# Nanobody variants against the RimO N-terminal domain

The target was the MTTase N-terminal domain of the ribosomal protein uS12 methylthiotransferase RimO from Akkermansia muciniphila.

Target sequence: LTVGLISLGCPKNLVDSEIMIGHLQKAGMTMTPEPELADVMVVNTCAFIDQAKQEAIDAILDIVRARENGAYPENQKLIVAGCLSQRFRKELPALLPEVDAFIGPDQITKLPEIITQVMD

Starting nanobody (VHH) sequence: QWQLVESGGGLVQAGGSLRLSCTASGFTVSNYDNGWYRQTAGNEREWVAFIFKGGITLYADSVKGRFTISRDNAKNTVYLQMNSLKPEDTAVYYCATISYSGRRRISWGQGTPVTVSS

The predicted pose of the binder on its target:
Amino acid sequence: LTVGLISLGCPKNLVDSEIMIGHLQKAGMTMTPEPELADVMVVNTCAFIDQAKQEAIDAILDIVRARENGAYPENQKLIVAGCLSQRFRKELPALLPEVDAFIGPDQITKLPEIITQVMD
Amino acid sequence: QWQLVESGGGLVQAGGSLRLSCTASGFTVSNYDNGWYRQTAGNEREWVAFIFKGGITLYADSVKGRFTISRDNAKNTVYLQMNSLKPEDTAVYYCATISYSGRRRISWGQGTPVTVSS
Repeated sequence: LTVGLISLGCPKNLVDSEIMIGHLQKAGMTMTPEPELADVMVVNTCAFIDQAKQEAIDAILDIVRARENGAYPENQKLIVAGCLSQRFRKELPALLPEVDAFIGPDQITKLPEIITQVMD
Repeated sequence: QWQLVESGGGLVQAGGSLRLSCTASGFTVSNYDNGWYRQTAGNEREWVAFIFKGGITLYADSVKGRFTISRDNAKNTVYLQMNSLKPEDTAVYYCATISYSGRRRISWGQGTPVTVSS
């Protein structure tokens, strides 16, 4: 299982990205910087300011558009983590139905289990 | 205008070392993700080393333990230290910067050839 990561935003988000990478590698998953090689894309988001929120939404939509254009694997899954997921948890599923899971900062250590569930 | 200039490539014997440099102009490397890619004739470019803007690094399995990506922010330069080189490392090496402003975009350097002789 190959996992891609996009890490956006603030210093806390970067620490969370390091924790996620460690857990994924310990679970035997392969990390890649290339979206076209990934079975699962994880976008670790910041929504501390409006600009960061918009950048996060734009990054998510860019992945969705690339998938629609055939650039990424057909069955690729998309997980959104971090501040955007936590802060806007009520609104995001309706706004971004293409996202397979939204996870908060308290769930980053469970990311391998969540990926397994999403891939099912 | 964004520019990336690679240097440090050349001919080296198997088991030897090279350090590639990638100096950026028009932007600050530490604000973006950076990577080294390589390409052999007739094949697509493949990533070999990657550094997120926060400093976390990733390596392709084929180079893990032998290559190290780093950056010097004062010189606006990304490095690839290549140790224990093998003939299969022979390729043109490209520096890349990845930005997510609006869309995912990759800016490329022109490449620096590396040849590893047996």

The site on the target comprised a strand from Leu5 to Leu8, a helix carrying Leu14, Glu18 and Ile21, the stretch from Met31 to Pro35, and an acidic helical face with Glu55, Asp58 and Asp62. Numbering is sequential along each chain and follows no antibody scheme.

In the starting binder, framework residues Tyr37 and Trp47 met target Glu34. From CDR2, Phe50 rested on target Pro33, Phe52 on Leu5 and Ile21, Ile56 on Glu18 and Ile21, and Leu58 on Met31. From CDR3, Tyr100 lay against target Ile6 and Leu8, while Arg104 reached Pro33, Glu34, Pro35 and Asp62.

All structures were generated by a model, and the effects on binding were predicted from them, not measured. Each variant was made by substitution in the binder that was then the running best, initially the starting design.

## Arg104 to Val

With Val in place of Arg104, the variant ranked far worse. The arginine had formed a salt bridge with target Glu34, hydrogen bonded to the Pro33 backbone and leaned on Pro35, while its own backbone bonded to Asp62. The model could not place the variant reliably, plausibly because a short, nonpolar valine lacks the reach and chemistry for those side-chain contacts.

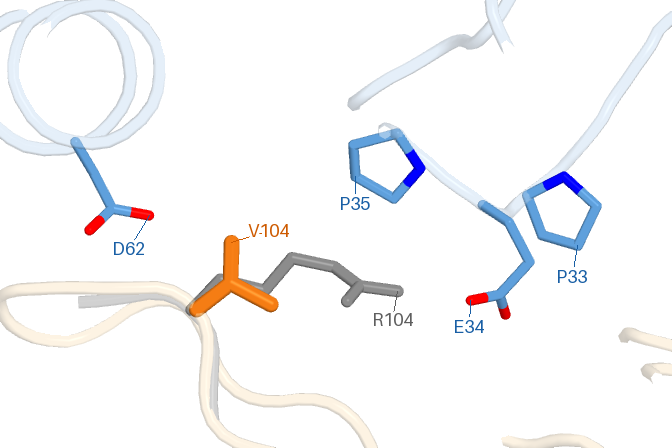
Arg104 to Val laid onto the earlier pose, with the old side chain gray, the new one orange, and target Pro33, Glu34, Pro35 and Asp62 blue. Each close-up shows one of several predicted models, with close polar atoms joined by dashes; the discussion ignores those that don't recur across predictions.

## Phe50 to Leu

Phe50 to Leu also ranked far lower than the starting design. The phenyl ring had covered target Pro33, and no dependable binding geometry emerged without it. Aromatic faces stack well on proline rings, which suggested that hydrophobicity alone was not enough here.

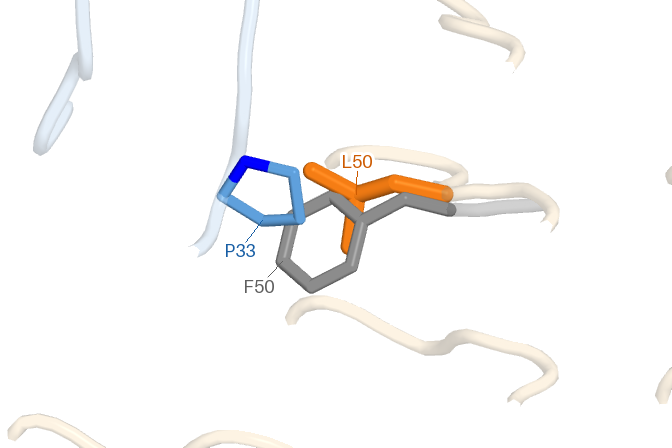
Phe50 to Leu beside target Pro33.

## Arg103 to Gly

Replacing Arg103 with Gly ranked far better, and this variant became the running best. The arginine had only grazed target Asp62, and the glycine merely brushed Asp58 and Asp62. The gains came elsewhere, as binder Phe52 reached target Ser7 and binder Tyr100 reached Glu55. In this version of CDR3, a small, flexible residue may have helped its neighbors settle.

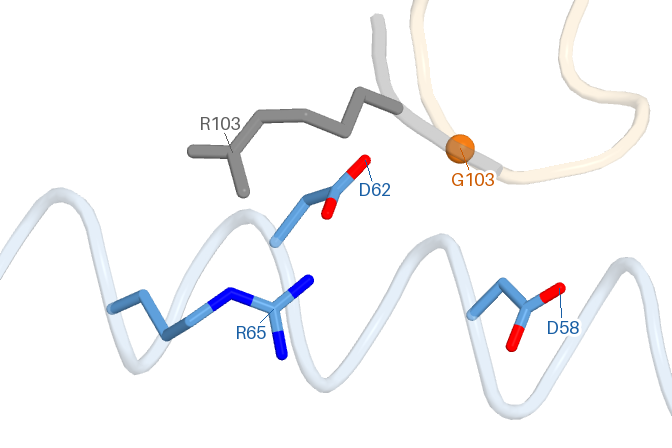
Arg103 to Gly near target Asp58, Asp62 and Arg65.

## Phe52 to Tyr, Ile98 to Pro, Ser99 to Asp and Gly103 to Arg

Together, these substitutions ranked worse than the running best. Tyr52 lay on target Leu5 and Ile21, where Phe52 had met Leu5 and Ser7. Binder positions 98 and 99 had no lasting contact before or after, and Arg103 only skimmed the acidic helix. The pose shifted: binder Lys53 gained target Ser7 and Leu14, and Arg104 paired with target Glu36, but Tyr37 lost target Glu34 and Ile56 lost Ser17. No single substitution could be blamed.

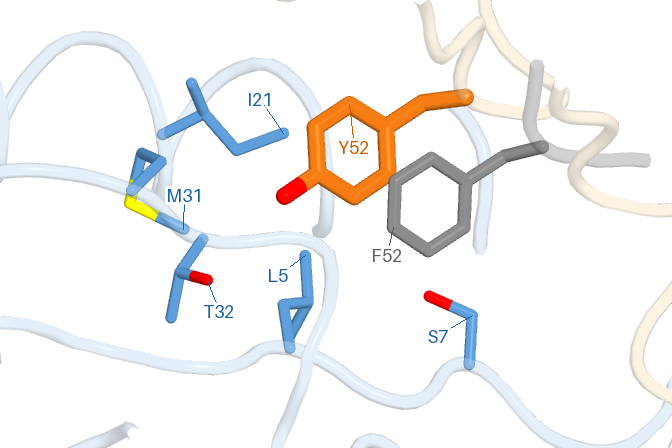
Phe52 to Tyr among target Leu5, Ser7, Ile21, Met31 and Thr32.

## Lys53 to Ser

Lys53 to Ser left the ranking essentially unchanged and was not kept. The lysine had made only glancing contact with target Gly9 and the serine made no consistent contact, so there was apparently little to lose in this pose.

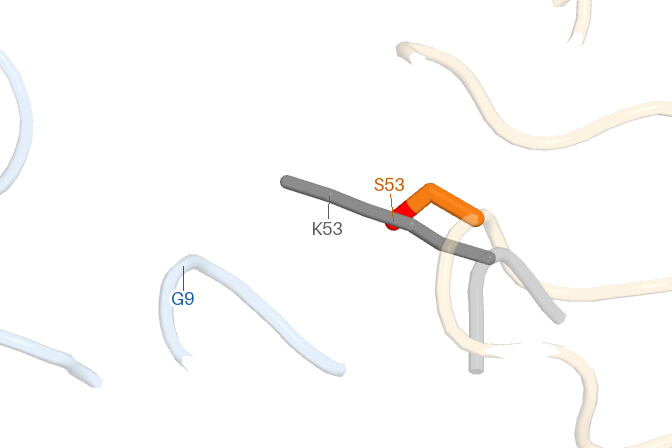
Lys53 to Ser near target Gly9.

## Phe50 to Met, Phe52 to Asp, Leu58 to Trp and Ser101 to Gln

By the model, this combination was far less likely to bind, and its placement was uncertain. Phe50, Phe52 and Leu58 had covered target Pro33, Leu5, Ser7 and Met31, while Ser101 had hardly reached Glu55. Removing both phenyl rings and bringing a charge to a largely nonpolar patch could explain the drop, though the effects were not separated.

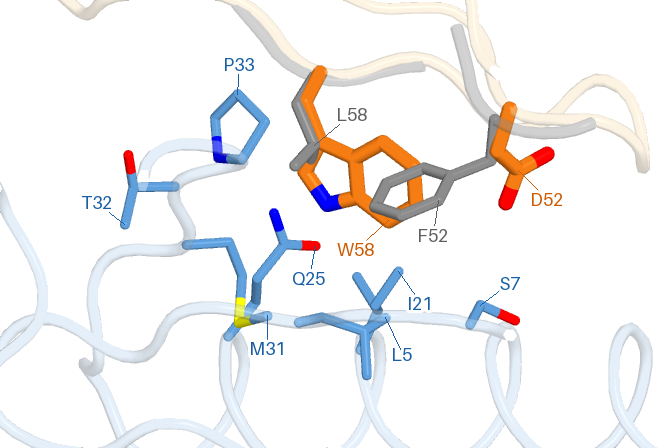
Leu58 to Trp and Phe52 to Asp laid onto the earlier pose, with target Leu5, Ser7, Ile21, Met31 and Pro33.

## Phe52 to Tyr, Thr57 to Pro, Gly103 to Arg and Arg104 to Tyr

The variant carrying these substitutions ranked lower. Tyr104 stayed against target Pro35 but lacked the arginine's salt bridge to Glu34 and backbone bond to Asp62. Tyr52 met target Leu5 and Ile21, Arg103 grazed Asp62, and position 57 remained without steady contact. Again binder Lys53 gained target Ser7 and Leu14, while Tyr37 and Ile56 lost their contacts with target Glu34 and Ser17. The reduced hold on Glu34 may have contributed.

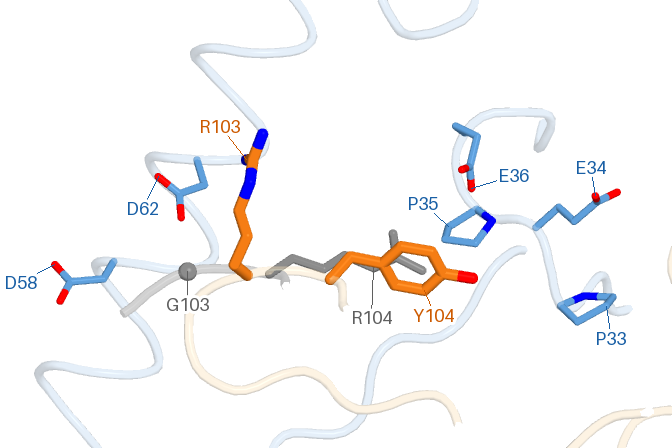
Arg104 to Tyr and Gly103 to Arg with target Pro33 through Glu36, Asp58 and Asp62.

## Gly103 to Gln

Gly103 to Gln ranked worse, so the glycine stayed. Glutamine scarcely touched target Asp62. Although CDR2 gained some packing, binder Tyr100 lost target Leu8 and Glu55, and Arg104 lost its salt bridge to Glu34. The added side chain seemed to unsettle this loop while offering little of its own.

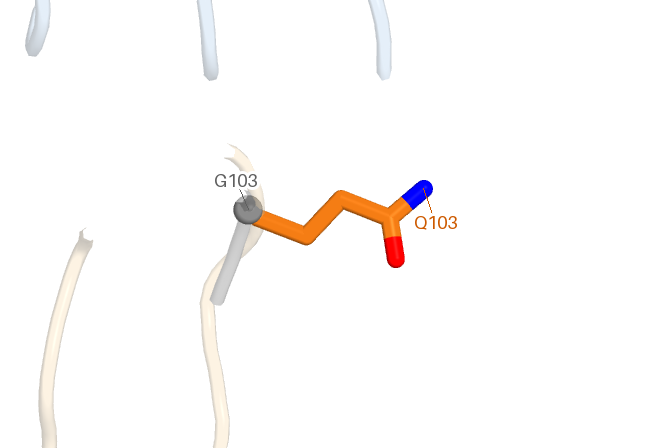
Gly103 to Gln, with the old binder laid onto the new pose and no target residue close enough to draw.

## Ile56 to Tyr

Ile56 to Tyr ranked about level with the running best and was not carried forward. The tyrosine kept target Glu18 and Ile21 but gave up Ser17, while binder Phe52 gained Ile21. The position appeared to have room for a ring without benefiting from one.

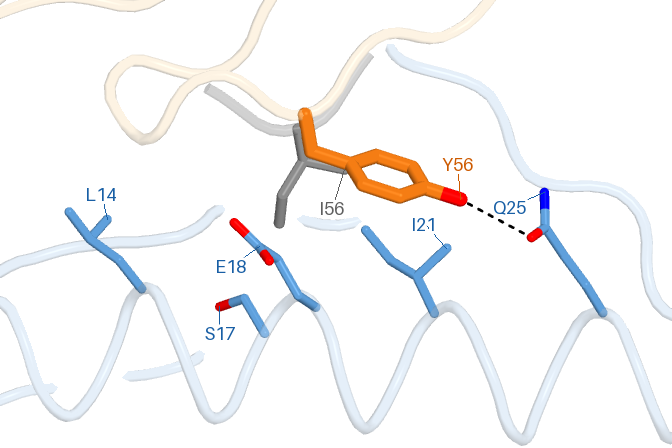
Ile56 to Tyr beside target Leu14, Ser17, Glu18, Ile21 and Gln25.

## Ile56 to Lys

Changing Ile56 to Lys ranked far worse and gave no trustworthy pose. Isoleucine had lain against target Ser17, Glu18 and Ile21. A lysine might in principle pair with Glu18, but this result, alongside the tolerated tyrosine, suggested that uncharged packing on Ile21 mattered more.

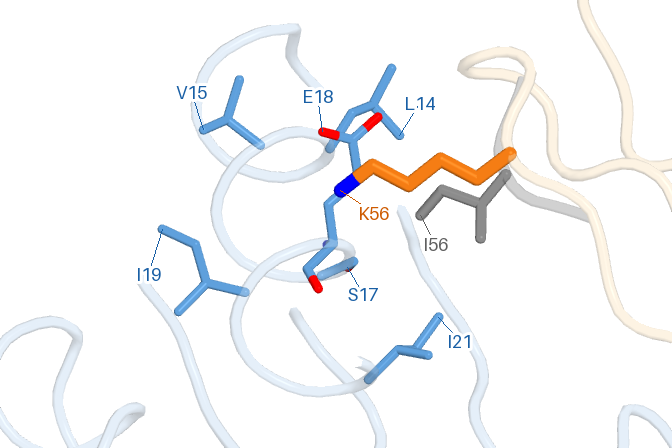
Ile56 to Lys laid onto the earlier pose, near target Leu14, Ser17, Glu18 and Ile21.

## Phe52 to Tyr

On its own, Phe52 to Tyr ranked higher and joined Gly103 in the running best. The ring kept its place on target Leu5 and Ser7 and added a hydrogen bond to the Leu5 backbone, while binder Leu58 gained target Pro33. The hydroxyl probably helped by satisfying a backbone group at no cost in packing. The earlier combinations containing Tyr52 had therefore likely suffered from their accompanying substitutions.

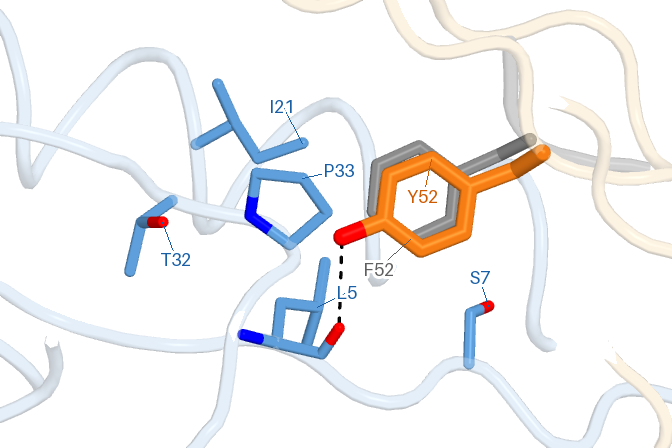
Phe52 to Tyr with target Leu5, Ser7, Ile21, Thr32 and Pro33.

## Lys53 to Ile, Gly54 to Tyr, Leu58 to Lys and Ser101 to Asp

This set ranked far lower, and the model found no convincing complex. Leu58 had spanned target Met31, Thr32 and Pro33, whereas the other replaced residues had only brushed the target. A lysine on that uncharged patch and an aspartate near target Glu55 were both possible liabilities, but neither was tested alone.

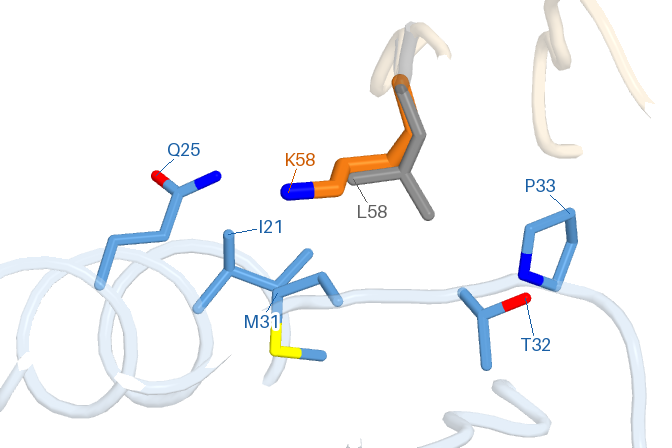
Leu58 to Lys laid onto the earlier pose, with target Ile21, Gln25, Met31, Thr32 and Pro33.

## Gly54 to Ala, Ile56 to Leu, Leu58 to Thr and Gly103 to Asp

With these substitutions the binder was far less likely to bind, by the model, and could not be positioned with confidence. Ile56 and Leu58 had supplied packing around target Ile21 and Met31, while the glycines had sat lightly near Leu14 and the acidic helix. Poorer packing, or repulsion between binder Asp103 and target Asp58 and Asp62, may have played a part.

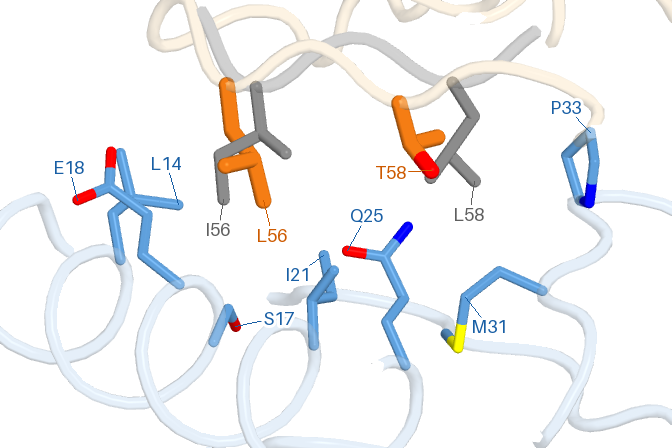
Ile56 to Leu and Leu58 to Thr near target Ser17, Glu18, Ile21, Met31 and Pro33.

## Leu58 to Ile

Leu58 to Ile made no real difference to the ranking, and leucine was retained. Isoleucine kept target Met31, Thr32 and Pro33 and added Ile21, while binder Arg104 gained a hydrogen bond to the Pro33 backbone. Either aliphatic residue seemed to fit, and the extra contacts brought no clear advantage.

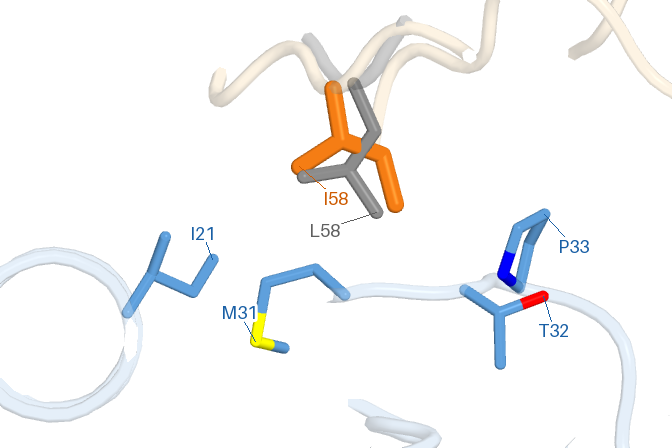
Leu58 to Ile against target Ile21, Met31, Thr32 and Pro33.

## Gly102 to Arg

Gly102 to Arg ranked about the same and was set aside. Both residues made only marginal contact with target Asp58, so placing a positive charge near the acidic helix did not in itself produce a salt bridge.

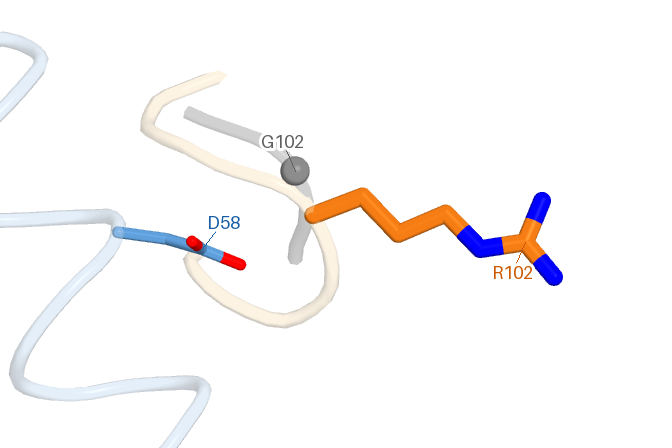
Gly102 to Arg near target Asp58.

## Gly54 to Met, Ser101 to His, Gly102 to His and Gly103 to Arg

This combination ranked better and became the running best. Where the glycines had hardly touched, Met54 now lay on target Leu14 and Ile21, and Arg103 on Asp62. His102 fitted against target Glu55 and Asp58, hydrogen bonded to Asp58 and made a backbone-to-backbone bond with Ala59. His101, like the serine, only grazed Glu55.

Elsewhere, binder Tyr52 gained target Ile21, and Lys53 gained Leu14 and a bond to the Ser7 backbone. Binder Tyr37 lost target Glu34, and Trp47 lost a bond to Thr32. The new nonpolar cover and polar bonds may have outweighed those losses, though no substitution could be credited alone. The return of Arg103 suggested that its cost depended on its neighbors or was offset by them.

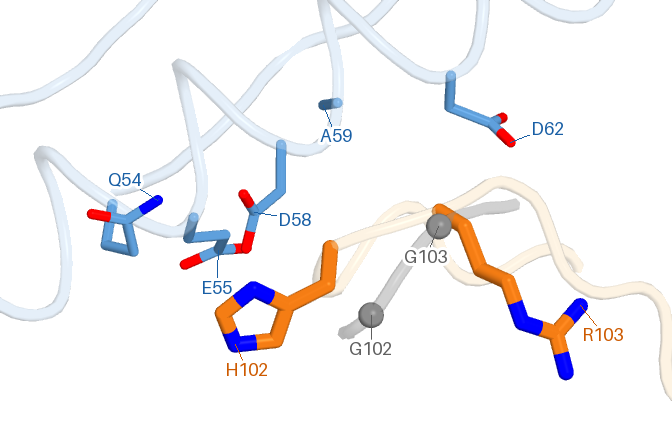
Gly102 to His and Gly103 to Arg along target Gln54, Glu55, Asp58, Ala59 and Asp62.

## Tyr52 to His, Ile56 to Leu, Tyr100 to Asp and Arg104 to Lys

These substitutions together ranked far worse and left the pose unresolved. Every replaced residue had been in contact: Tyr52 with target Leu5 and Ile21, Ile56 with Glu18 and Ile21, Tyr100 with Ile6, and Arg104 with Pro33, Pro35 and Asp62. Aspartate is a poor partner for isoleucine, and lysine lacks arginine's broad hydrogen-bonding group, but their individual shares in the drop remained unknown.

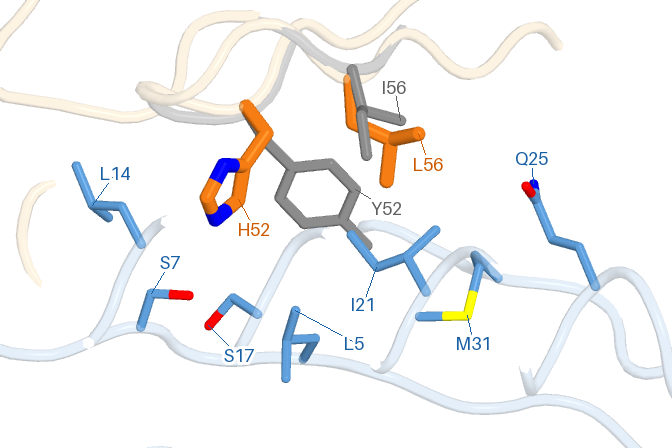
Ile56 to Leu and Tyr52 to His laid onto the earlier pose, with target Leu5, Ser7, Leu14, Ser17 and Ile21.

## The final design

The best design overall carried Phe52 to Tyr, Gly54 to Met, Ser101 to His and Gly102 to His, with position 103 back at its original arginine. It ranked far better than the start, and its interface was predicted with confidence.

Final sequence: QWQLVESGGGLVQAGGSLRLSCTASGFTVSNYDNGWYRQTAGNEREWVAFIYKMGITLYADSVKGRFTISRDNAKNTVYLQMNSLKPEDTAVYYCATISYHHRRRISWGQGTPVTVSS

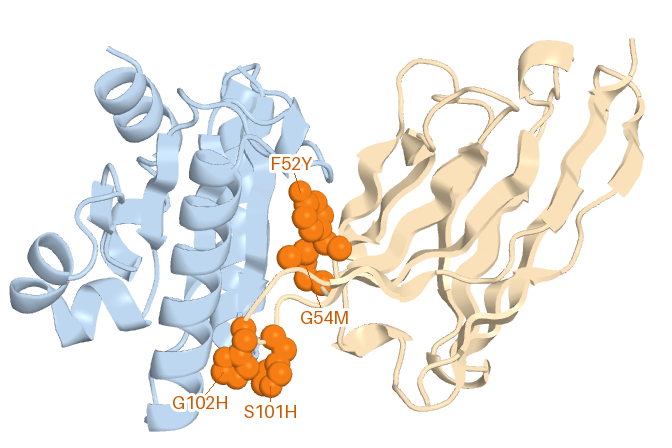
The final complex, with the target pale blue, the binder pale orange and the side chains that differ from the start as orange spheres.

## What the target wants from a binder

The predictions favored a largely nonpolar CDR2 face. That meant an aromatic ring at binder position 50, joining Trp47 over target Pro33, and tyrosine at 52 against target Leu5. Position 56 suited an uncharged side chain such as Ile or Tyr beside target Ile21, and position 58 suited Leu or Ile over Met31.

In CDR3, the better-ranked designs kept Tyr100 on target Ile6 and Arg104 spanning Pro33, Pro35 and Asp62. Binder Met54 on target Leu14 and His102 on the acidic helix were favored as part of a group. Position 103 was best judged with its neighbors, since glycine ranked highest in the original loop but arginine was accommodated in the final one.

The predictions argued against Leu at binder position 50, Lys at 56 and Val at 104. Less directly, from combined substitutions, they also argued against charges at the packing positions 52, 58 and 100, and against aspartates facing the target's acidic helix.